Engineer: The target is a bacterial lipocalin from Sulfurospirillum, and the chain shown may be one domain of it. The binder is a 67-residue minibinder. Both chains are numbered sequentially from their first residue.

Target sequence: MHKLWLMALVFLNAFAYELPTVPSVDMERYLGRWYEIARFDHSFERGCDEVEAFYTLRDDGMIGVENSCFKRATQKKNVAYGRAKVVDEVSRAKLKVTFFWPFYGDYWIVDVAEDYSYAMVSEPSKRYFWILSRTPTIDEDVLSRLLSYANYLGFDTEKIIWRTPLQRDEVRRE

Starting design: GMTKKEVLELLEKIFEDAKHDFSEALRVYEEAKKKGDKKVAKNAEKYMKMLSKMKAQDVKEALAELN

Predicted structure:
């Protein structure tokens, strides 16, 4: 009887283990424009190129979110407006985002550069994944380290969809 | 162009995403109806209609990738 109860407790603790986030975020430095370097495929960005996010501080203290992309099927710019709130005041690395109230998704800042030049974002189930950068390109050594960290955390980096311009620019030098 | 195997794997992911998204939206809708919260119920219904169109487009685009 004791062993079965202890095994149930072990299973509950295993489900309680969470994707780590950075211990602290300076949200003012996190605001502004981010270029999406990498993502996992998901319905809201499927068929989107040149994805960008723009974060602002709203009068109500929430974060304004403007996500834009170029939709290949329509050959038009799509823009989605949302808002986010910090839900962990200690780290400020865990947010909830809505583009269609009352539905919220988790937004967890898993890594962010000391100079805020890049970030890695996901959520507890690891179903979503992003690498963001202040520029449309990212240094190869930085990218290599981020991918190693993502693999360590259990993300399947073979599933990543990359920003198109990085591959195209590589060919130009010839 | 994708292989048949790759298209089937993408379709499986699309349907798994759809099951997750619709289950959550339906739960929110049913709770709102029970509480008489007409605004939440209406928004959840609109959201489910949007999801339906999105998933249909995802399937169409996935099938278009077949070699």

What does the site look like?

Analyst: It is mostly loops, with two characters. One part is aromatic and greasy: the target's Phe44, Phe100, Trp101, Pro102 and Phe103. The other is polar: the target's Asp41, Ser43, Arg46 and Arg127. The binder lays two helices across them. Both the complexes and the binding outcomes discussed here are computer predictions, not measurements.

Engineer: The starting design is the first parent. Take glutamate 16 to glycine, on helix 1. Glu16 makes only a marginal contact with the target's Arg127.

Analyst: Predicted binding is essentially unchanged, so the parent stays. Gly16 has no lasting contact with the target. Probably little is lost because the glutamate was contributing little there.

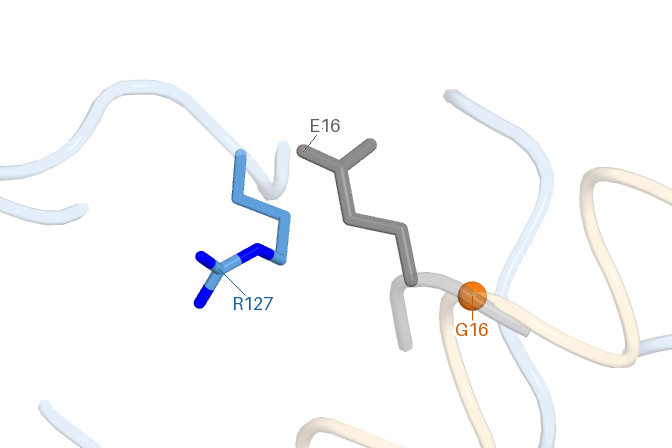
Glutamate 16 to glycine in close-up, with the old side chain gray, the new one orange and the target's Arg127 blue. Throughout, dashed lines are the polar contacts of just the one model drawn; the text follows the consensus of the predictions, so the two can differ.

Engineer: Next is helix 2, tyrosine 47 to proline. Tyr47 rests against the target's Phe100 and Phe103.

Analyst: This replacement is computed to be highly unfavorable, and the parent is kept. The model no longer places the residue reliably, so there are no new contacts to read. The likely reason is that proline disrupts helices, and it also lacks the aromatic ring.

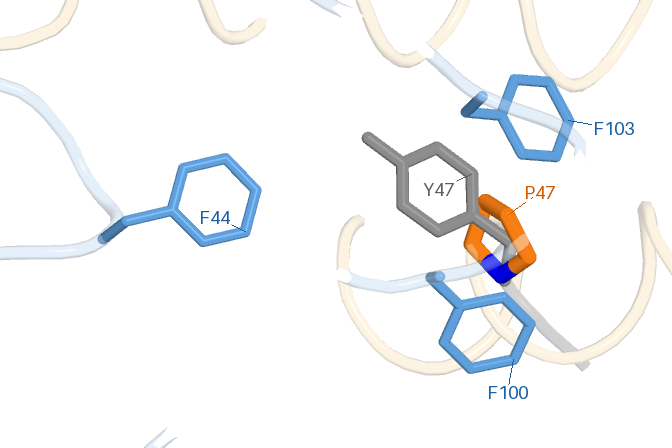
Tyrosine 47 to proline, laid onto the earlier design's pose, with the target's Phe44, Phe100 and Phe103.

Engineer: Methionine 54 to serine, further along helix 2. Met54 covers the target's Ser43 and Phe44.

Analyst: Predicted binding is weaker, and the parent stands. Ser54 keeps no steady contact. Two neighbors retreat as well: the binder's Lys13 leaves the target's Asp41, and Met50 leaves Phe44. Serine is small and polar, which probably suits a spot beside a phenylalanine poorly.

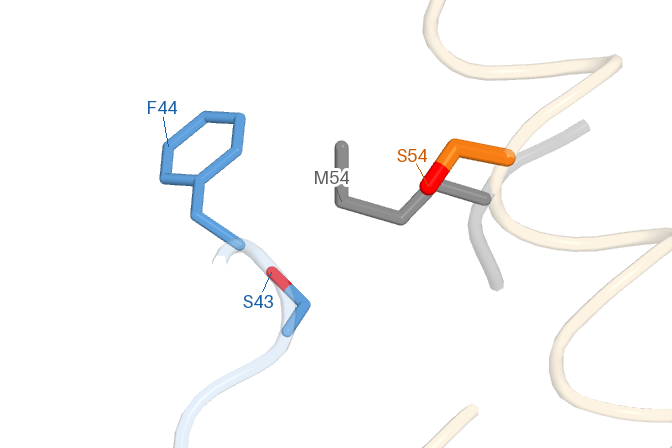
Methionine 54 to serine, beside the target's Ser43 and Phe44.

Engineer: Now two replacements together on helix 2: lysine 46 to tyrosine and leucine 51 to glutamate. Lys46 lies along the target's Phe100, while Leu51 just reaches Phe44.

Analyst: The pair is computed to be unfavorable, so neither is kept. Tyr46 still lies on Phe100 and Glu51 still only grazes Phe44, but the binder's Met50 and Met54 both lose Phe44. Lys13 also ends up near the target's Arg127, like charge facing like. A charged glutamate near Phe44 may be part of the problem, though nothing here separates the two replacements.

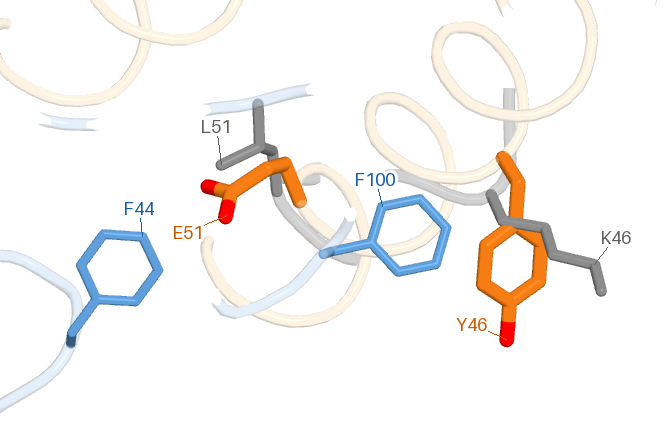
Lysine 46 to tyrosine and leucine 51 to glutamate, near the target's Phe44 and Phe100.

Engineer: Another pair: alanine 25 to methionine on helix 1 and tyrosine 47 to phenylalanine on helix 2. Ala25 touches the target's Phe103; Tyr47 touches Phe100 and Phe103.

Analyst: Predicted binding is weaker, and the parent remains. Yet Met25 still meets Phe103, and Phe47 keeps both of its partners and adds Phe44. The one listed loss is Met50's contact with Phe44. These contacts don't really explain the drop, and the two replacements can't be told apart.

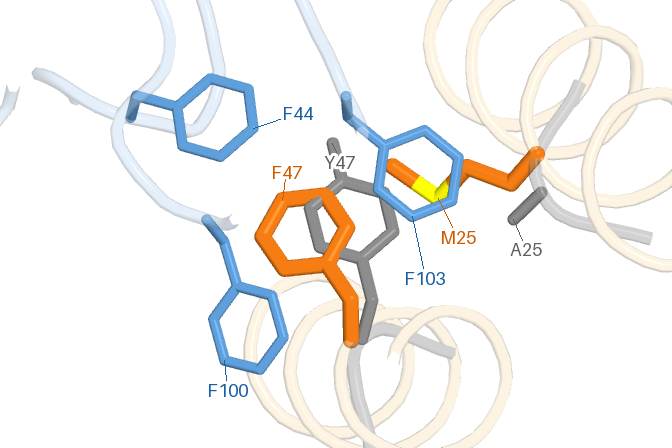
Tyrosine 47 to phenylalanine and alanine 25 to methionine, with the target's Phe44, Phe100 and Phe103.

Engineer: Same helix 1 position, different partner: alanine 25 to glycine with asparagine 43 to glutamine. Ala25 sits on Phe103, and Asn43, on helix 2, hydrogen-bonds to the backbone of the target's Trp101.

Analyst: Predicted binding is stronger, so this design becomes the parent, carrying Gly25 and Gln43 forward. Gln43 keeps the backbone hydrogen bond and also lies against Trp101. Gly25 has only a slight contact with Phe103, and Lys13 loses Asp41. Credit can't be divided between the two from this design alone.

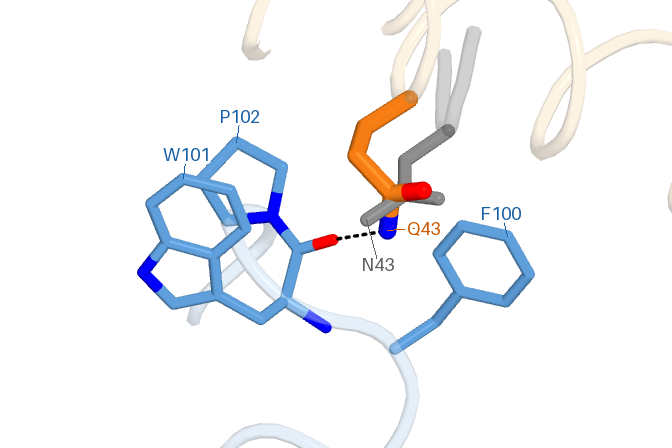
Asparagine 43 to glutamine, with the target's Phe100, Trp101 and Pro102.

Engineer: On that parent, leucine 10 to alanine, near the start of helix 1. Leu10 has marginal contacts with the target's Asp41 and Arg46.

Analyst: There is no real change in predicted binding, and the parent stays. Ala10 is too short to hold any steady contact. The leucine had little grip in this parent, which probably explains why trimming it costs so little.

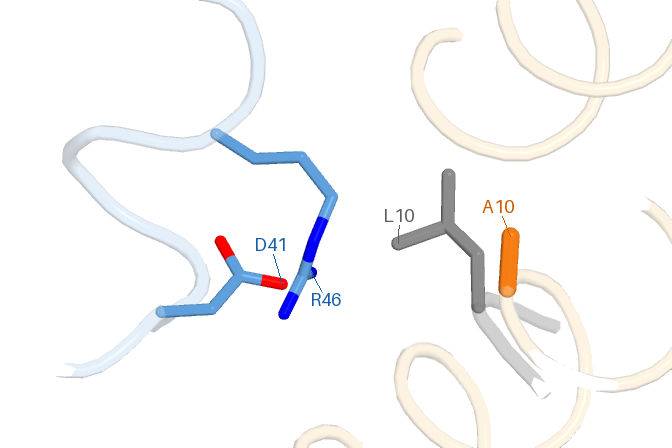
Leucine 10 to alanine, with the target's Asp41 and Arg46.

Engineer: Valine 28 to methionine, also on helix 1. Val28 rests on the target's Phe103.

Analyst: Predicted binding is weaker, and valine is retained. Met28 still rests on Phe103, and the binder's Val40 even picks up Pro102. Nothing in the contacts accounts for the loss.

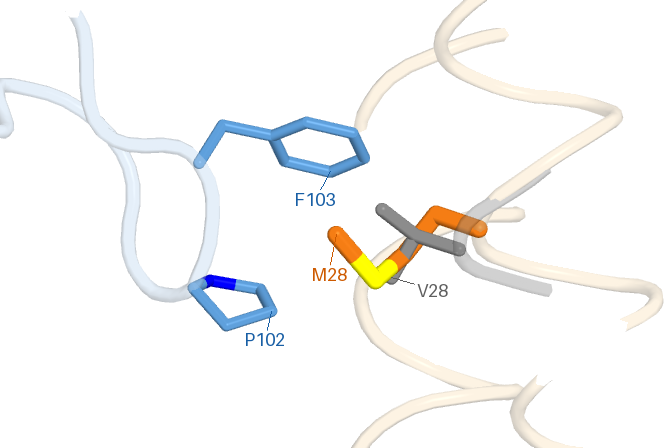
Valine 28 to methionine, with the target's Pro102 and Phe103.

Engineer: Valine 28 to phenylalanine, this time joined by aspartate 58 to glutamate on helix 2. Val28 is on Phe103 as before; Asp58 forms a salt bridge with the target's Arg46.

Analyst: The design comes out level with the parent, which is kept. Phe28 stays on Phe103. Glu58 preserves the salt bridge and adds a hydrogen bond to Ser43. Nearby, Val40 and Gln43 give up their packing against Trp101 and shift onto Phe103, with Val40 also reaching Pro102. Gains and losses may roughly cancel, but the two replacements aren't separated.

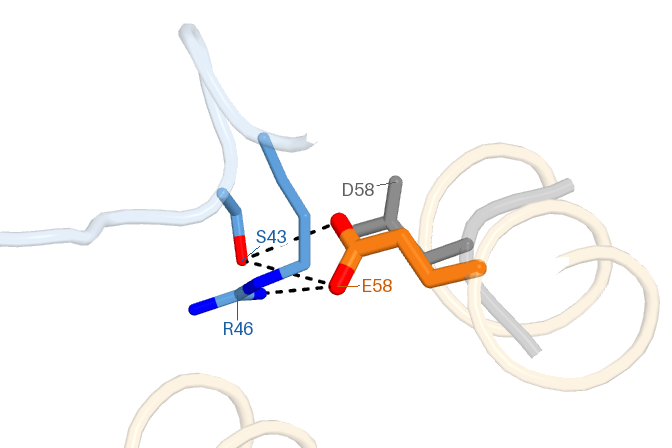
Aspartate 58 to glutamate, with the target's Ser43 and Arg46.

Engineer: Aspartate 17 to asparagine, on helix 1. In this parent, Asp17 forms salt bridges with both Arg46 and Arg127 of the target.

Analyst: Predicted binding is far weaker, and the parent stays. Asn17 just brushes Arg46, and the binder's His20 loses its contact with Arg127. Asparagine is nearly the same size but carries no charge, so the missing negative charge is the likely reason.

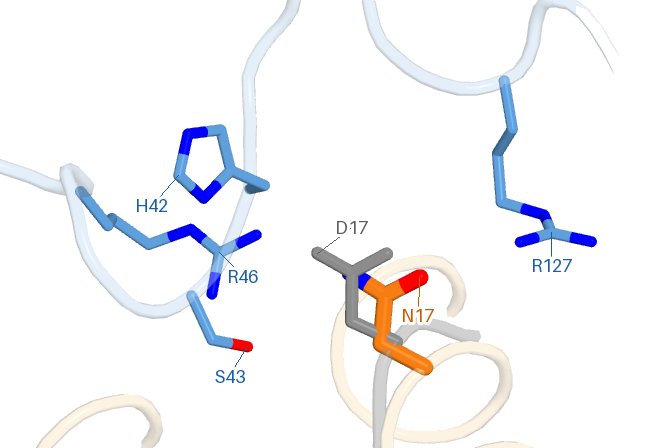
Aspartate 17 to asparagine, with the target's His42, Ser43, Arg46 and Arg127.

Engineer: Back to helix 2 for aspartate 58 to tryptophan. Asp58 is the residue paired with Arg46.

Analyst: The replacement is computed to be unfavorable, and aspartate remains. Trp58 lies against Ser43, but the salt bridge is gone, and Met54 loses its own contact with Ser43. A neutral ring can't replace a negative charge beside an arginine, which probably matters most.

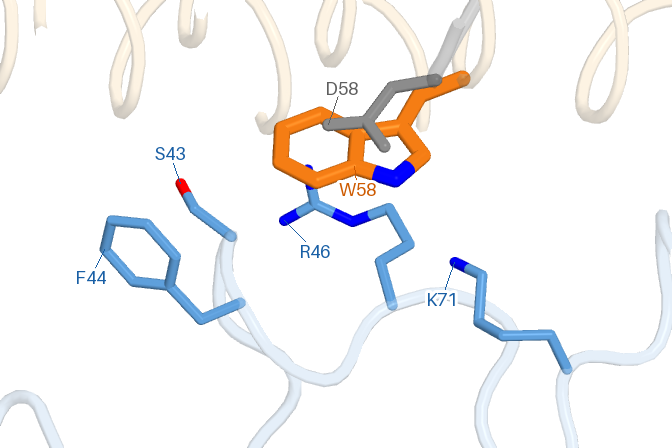
Aspartate 58 to tryptophan, with the target's Ser43, Phe44, Arg46 and Lys71.

Engineer: Glutamine 43 to asparagine, which restores the starting residue while Gly25 stays. Gln43 hydrogen-bonds to the backbone of Trp101 and lies against it.

Analyst: Predicted binding barely moves, and the parent is kept with its glutamine. Asn43 still lies against Trp101, without the hydrogen bond. Both side chains are polar and similar in kind, which may be why they trade evenly. It also hints that glutamine alone was not the main source of the earlier gain.

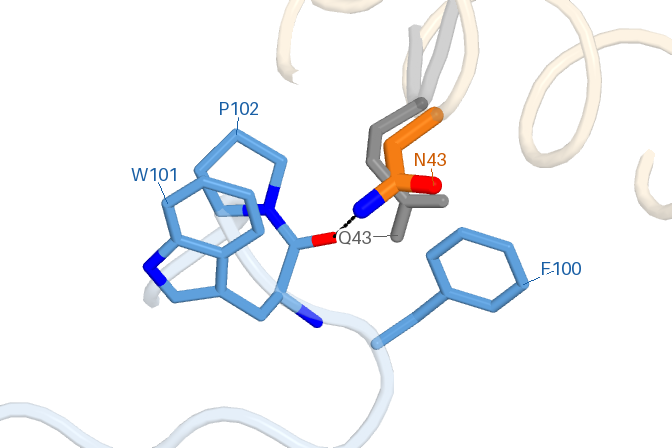
Glutamine 43 to asparagine, with the target's Phe100, Trp101 and Pro102.

Engineer: Glutamate 16 to tyrosine with glutamine 43 to isoleucine. Glu16 only skims Arg127; Gln43 holds Trp101 as just described.

Analyst: Predicted binding is much weaker, so neither is carried forward. The model gives no dependable placement for Tyr16 or Ile43. Isoleucine's side chain can't hydrogen-bond, but asparagine lost that bond at no clear cost, so its absence alone is a poor explanation. The cause stays open, as does the share of each replacement.

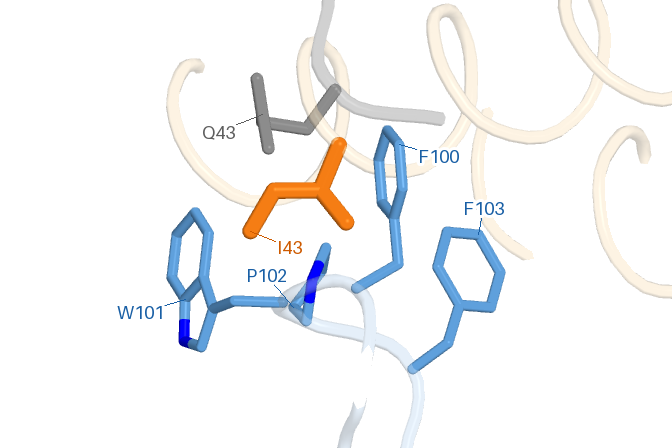
Glutamine 43 to isoleucine, laid onto the earlier design's pose, with the target's Phe100, Trp101, Pro102 and Phe103.

Engineer: Aspartate 17 to valine with tyrosine 47 to leucine. Asp17 pairs with Arg46 and Arg127, and Tyr47 covers Phe100 and Phe103.

Analyst: The pair is computed to be strongly unfavorable, and the parent holds. Neither new side chain is positioned with any certainty. Valine brings no charge to the two arginines, in line with the result for asparagine. Leucine also removes an aromatic ring, but its share can't be isolated.

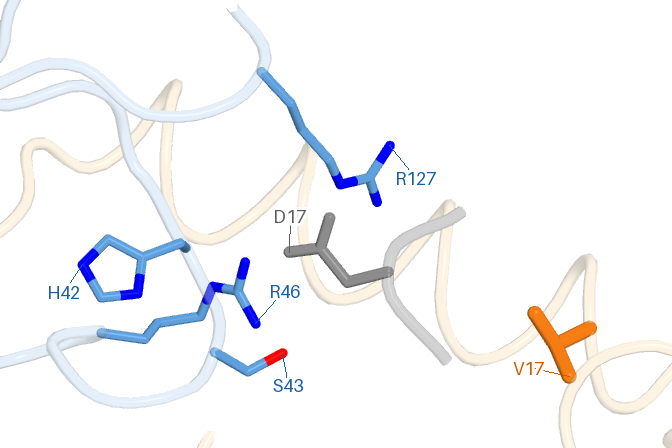
Aspartate 17 to valine, laid onto the earlier design's pose, with the target's His42, Ser43, Arg46 and Arg127.

Engineer: Glutamate 16 to aspartate with aspartate 58 to glutamate. Glu16 has its slight contact with Arg127, and Asp58 its salt bridge with Arg46.

Analyst: Predicted binding is stronger, and this design is the new parent, with Asp16 and Glu58 added to Gly25 and Gln43. Asp16 now forms a salt bridge with Arg127, while Glu58 keeps Arg46 and also touches Ser43. More negative charge engaged with the arginines is a plausible reason, though the two replacements arrive together.

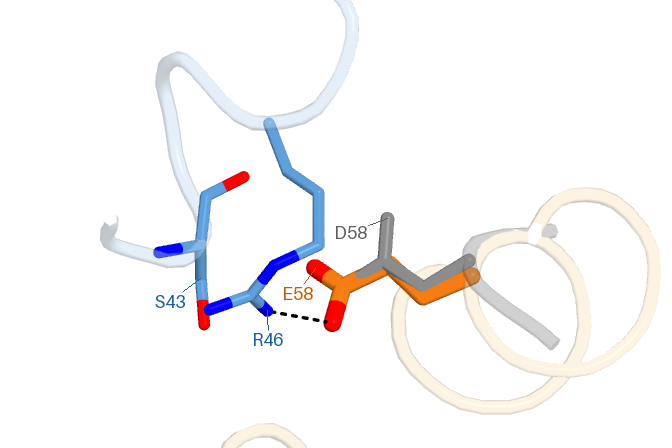
Aspartate 58 to glutamate, with the target's Ser43 and Arg46.

Engineer: On the new parent, isoleucine 14 to tryptophan on helix 1 with glutamate 58 to glutamine. Ile14 rests on Arg46; Glu58 pairs with Arg46 and touches Ser43.

Analyst: Predicted binding is weaker, and the parent stays. That comes despite new contacts: Trp14 hydrogen-bonds to Asp41 and still rests on Arg46, Gln58 hydrogen-bonds to Arg46 and to the backbone of Ser43, and Leu51 reaches Phe44. Lost are the charge at position 58 and Asp16's salt bridge with Arg127. Those losses probably outweigh the gains, but tryptophan's part is unknown.

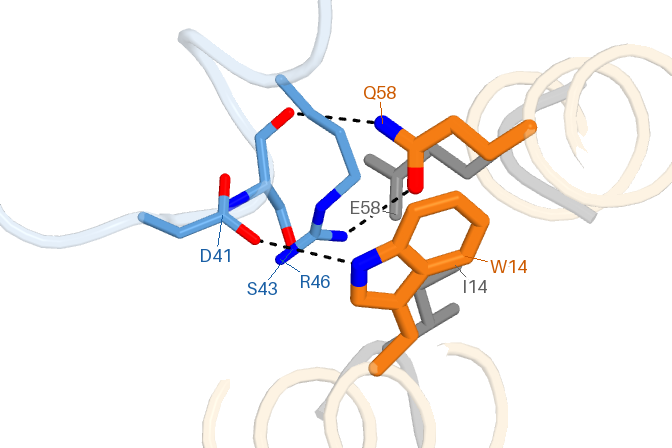
Glutamate 58 to glutamine and isoleucine 14 to tryptophan, with the target's Asp41, Ser43 and Arg46.

Engineer: Aspartate 17 to glutamate. In this parent, Asp17 forms salt bridges with Arg46 and Arg127 and a hydrogen bond to Ser43.

Analyst: Predicted binding is stronger, and Glu17 joins the parent. Glu17 pairs with Arg46 only, while Glu58 gains a hydrogen bond to Ser43. Ile14 lets go of Arg46, and Asp16 loses its salt bridge with Arg127. The negative charge at position 17 is preserved, but the contact changes don't explain why glutamate should do better than aspartate.

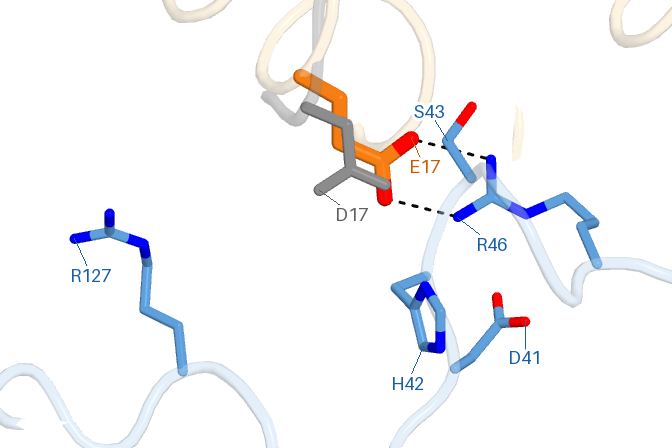
Aspartate 17 to glutamate, with the target's Asp41, His42, Ser43, Arg46 and Arg127.

Engineer: Where does that leave the best design?

Analyst: It is this latest parent, which differs from the start by Asp16, Glu17, Gly25, Gln43 and Glu58. Its predicted binding is far stronger than the starting design's, and its modeled interface is confident.

Final design: GMTKKEVLELLEKIFDEAKHDFSEGLRVYEEAKKKGDKKVAKQAEKYMKMLSKMKAQEVKEALAELN

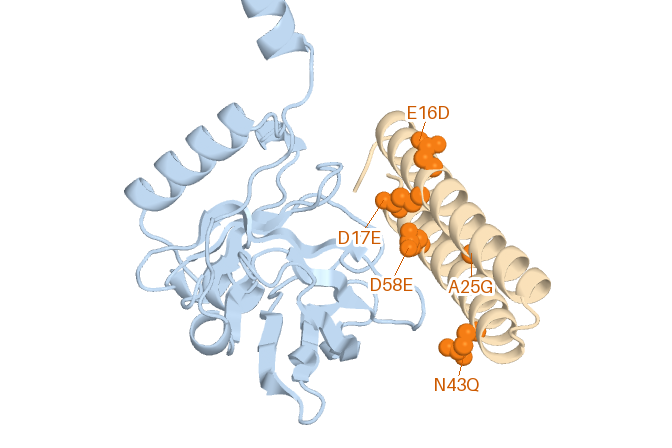
The whole final complex, target pale blue and binder pale orange, with the side chains that differ from the start as orange spheres.

Engineer: So what does this target want from a binder?

Analyst: The predictions favor matching its two characters separately. Around the target's Arg46, they favor negative charge. Position 17 is the clearest case: both acids do well, glutamate better, and neutral asparagine does very badly. Position 58 also favors an acid. Tryptophan there is unfavorable, and glutamine does poorly too, though alongside another replacement. In the final model, the binder's Glu61 adds a salt bridge with the target's Lys71.

Engineer: And the aromatic side?

Analyst: There the predictions favor keeping Tyr47 on Phe100 and Phe103. Proline is very unfavorable; phenylalanine and leucine appear only in weaker pairs, so their own effects are uncertain. Met54 should stay large and nonpolar against Phe44, since serine weakens predicted binding. Val28 suits Phe103 better than methionine does, while phenylalanine is only known to break even alongside Glu58. Position 43, beside Trp101, accepts glutamine or asparagine, and isoleucine is a risk seen only in a pair.

Engineer: Which positions are more forgiving or less settled?

Analyst: In the parents where they were tried, Leu10 could be trimmed to alanine and Glu16 to glycine with little predicted effect. Gly25 and Asp16 each arrived in a favorable pair, so their separate worth is unproven. The main things to avoid are neutralizing position 17 or 58, putting proline into helix 2 at position 47, and shrinking Met54. One caution applies throughout: a longer contact list did not always mean stronger predicted binding.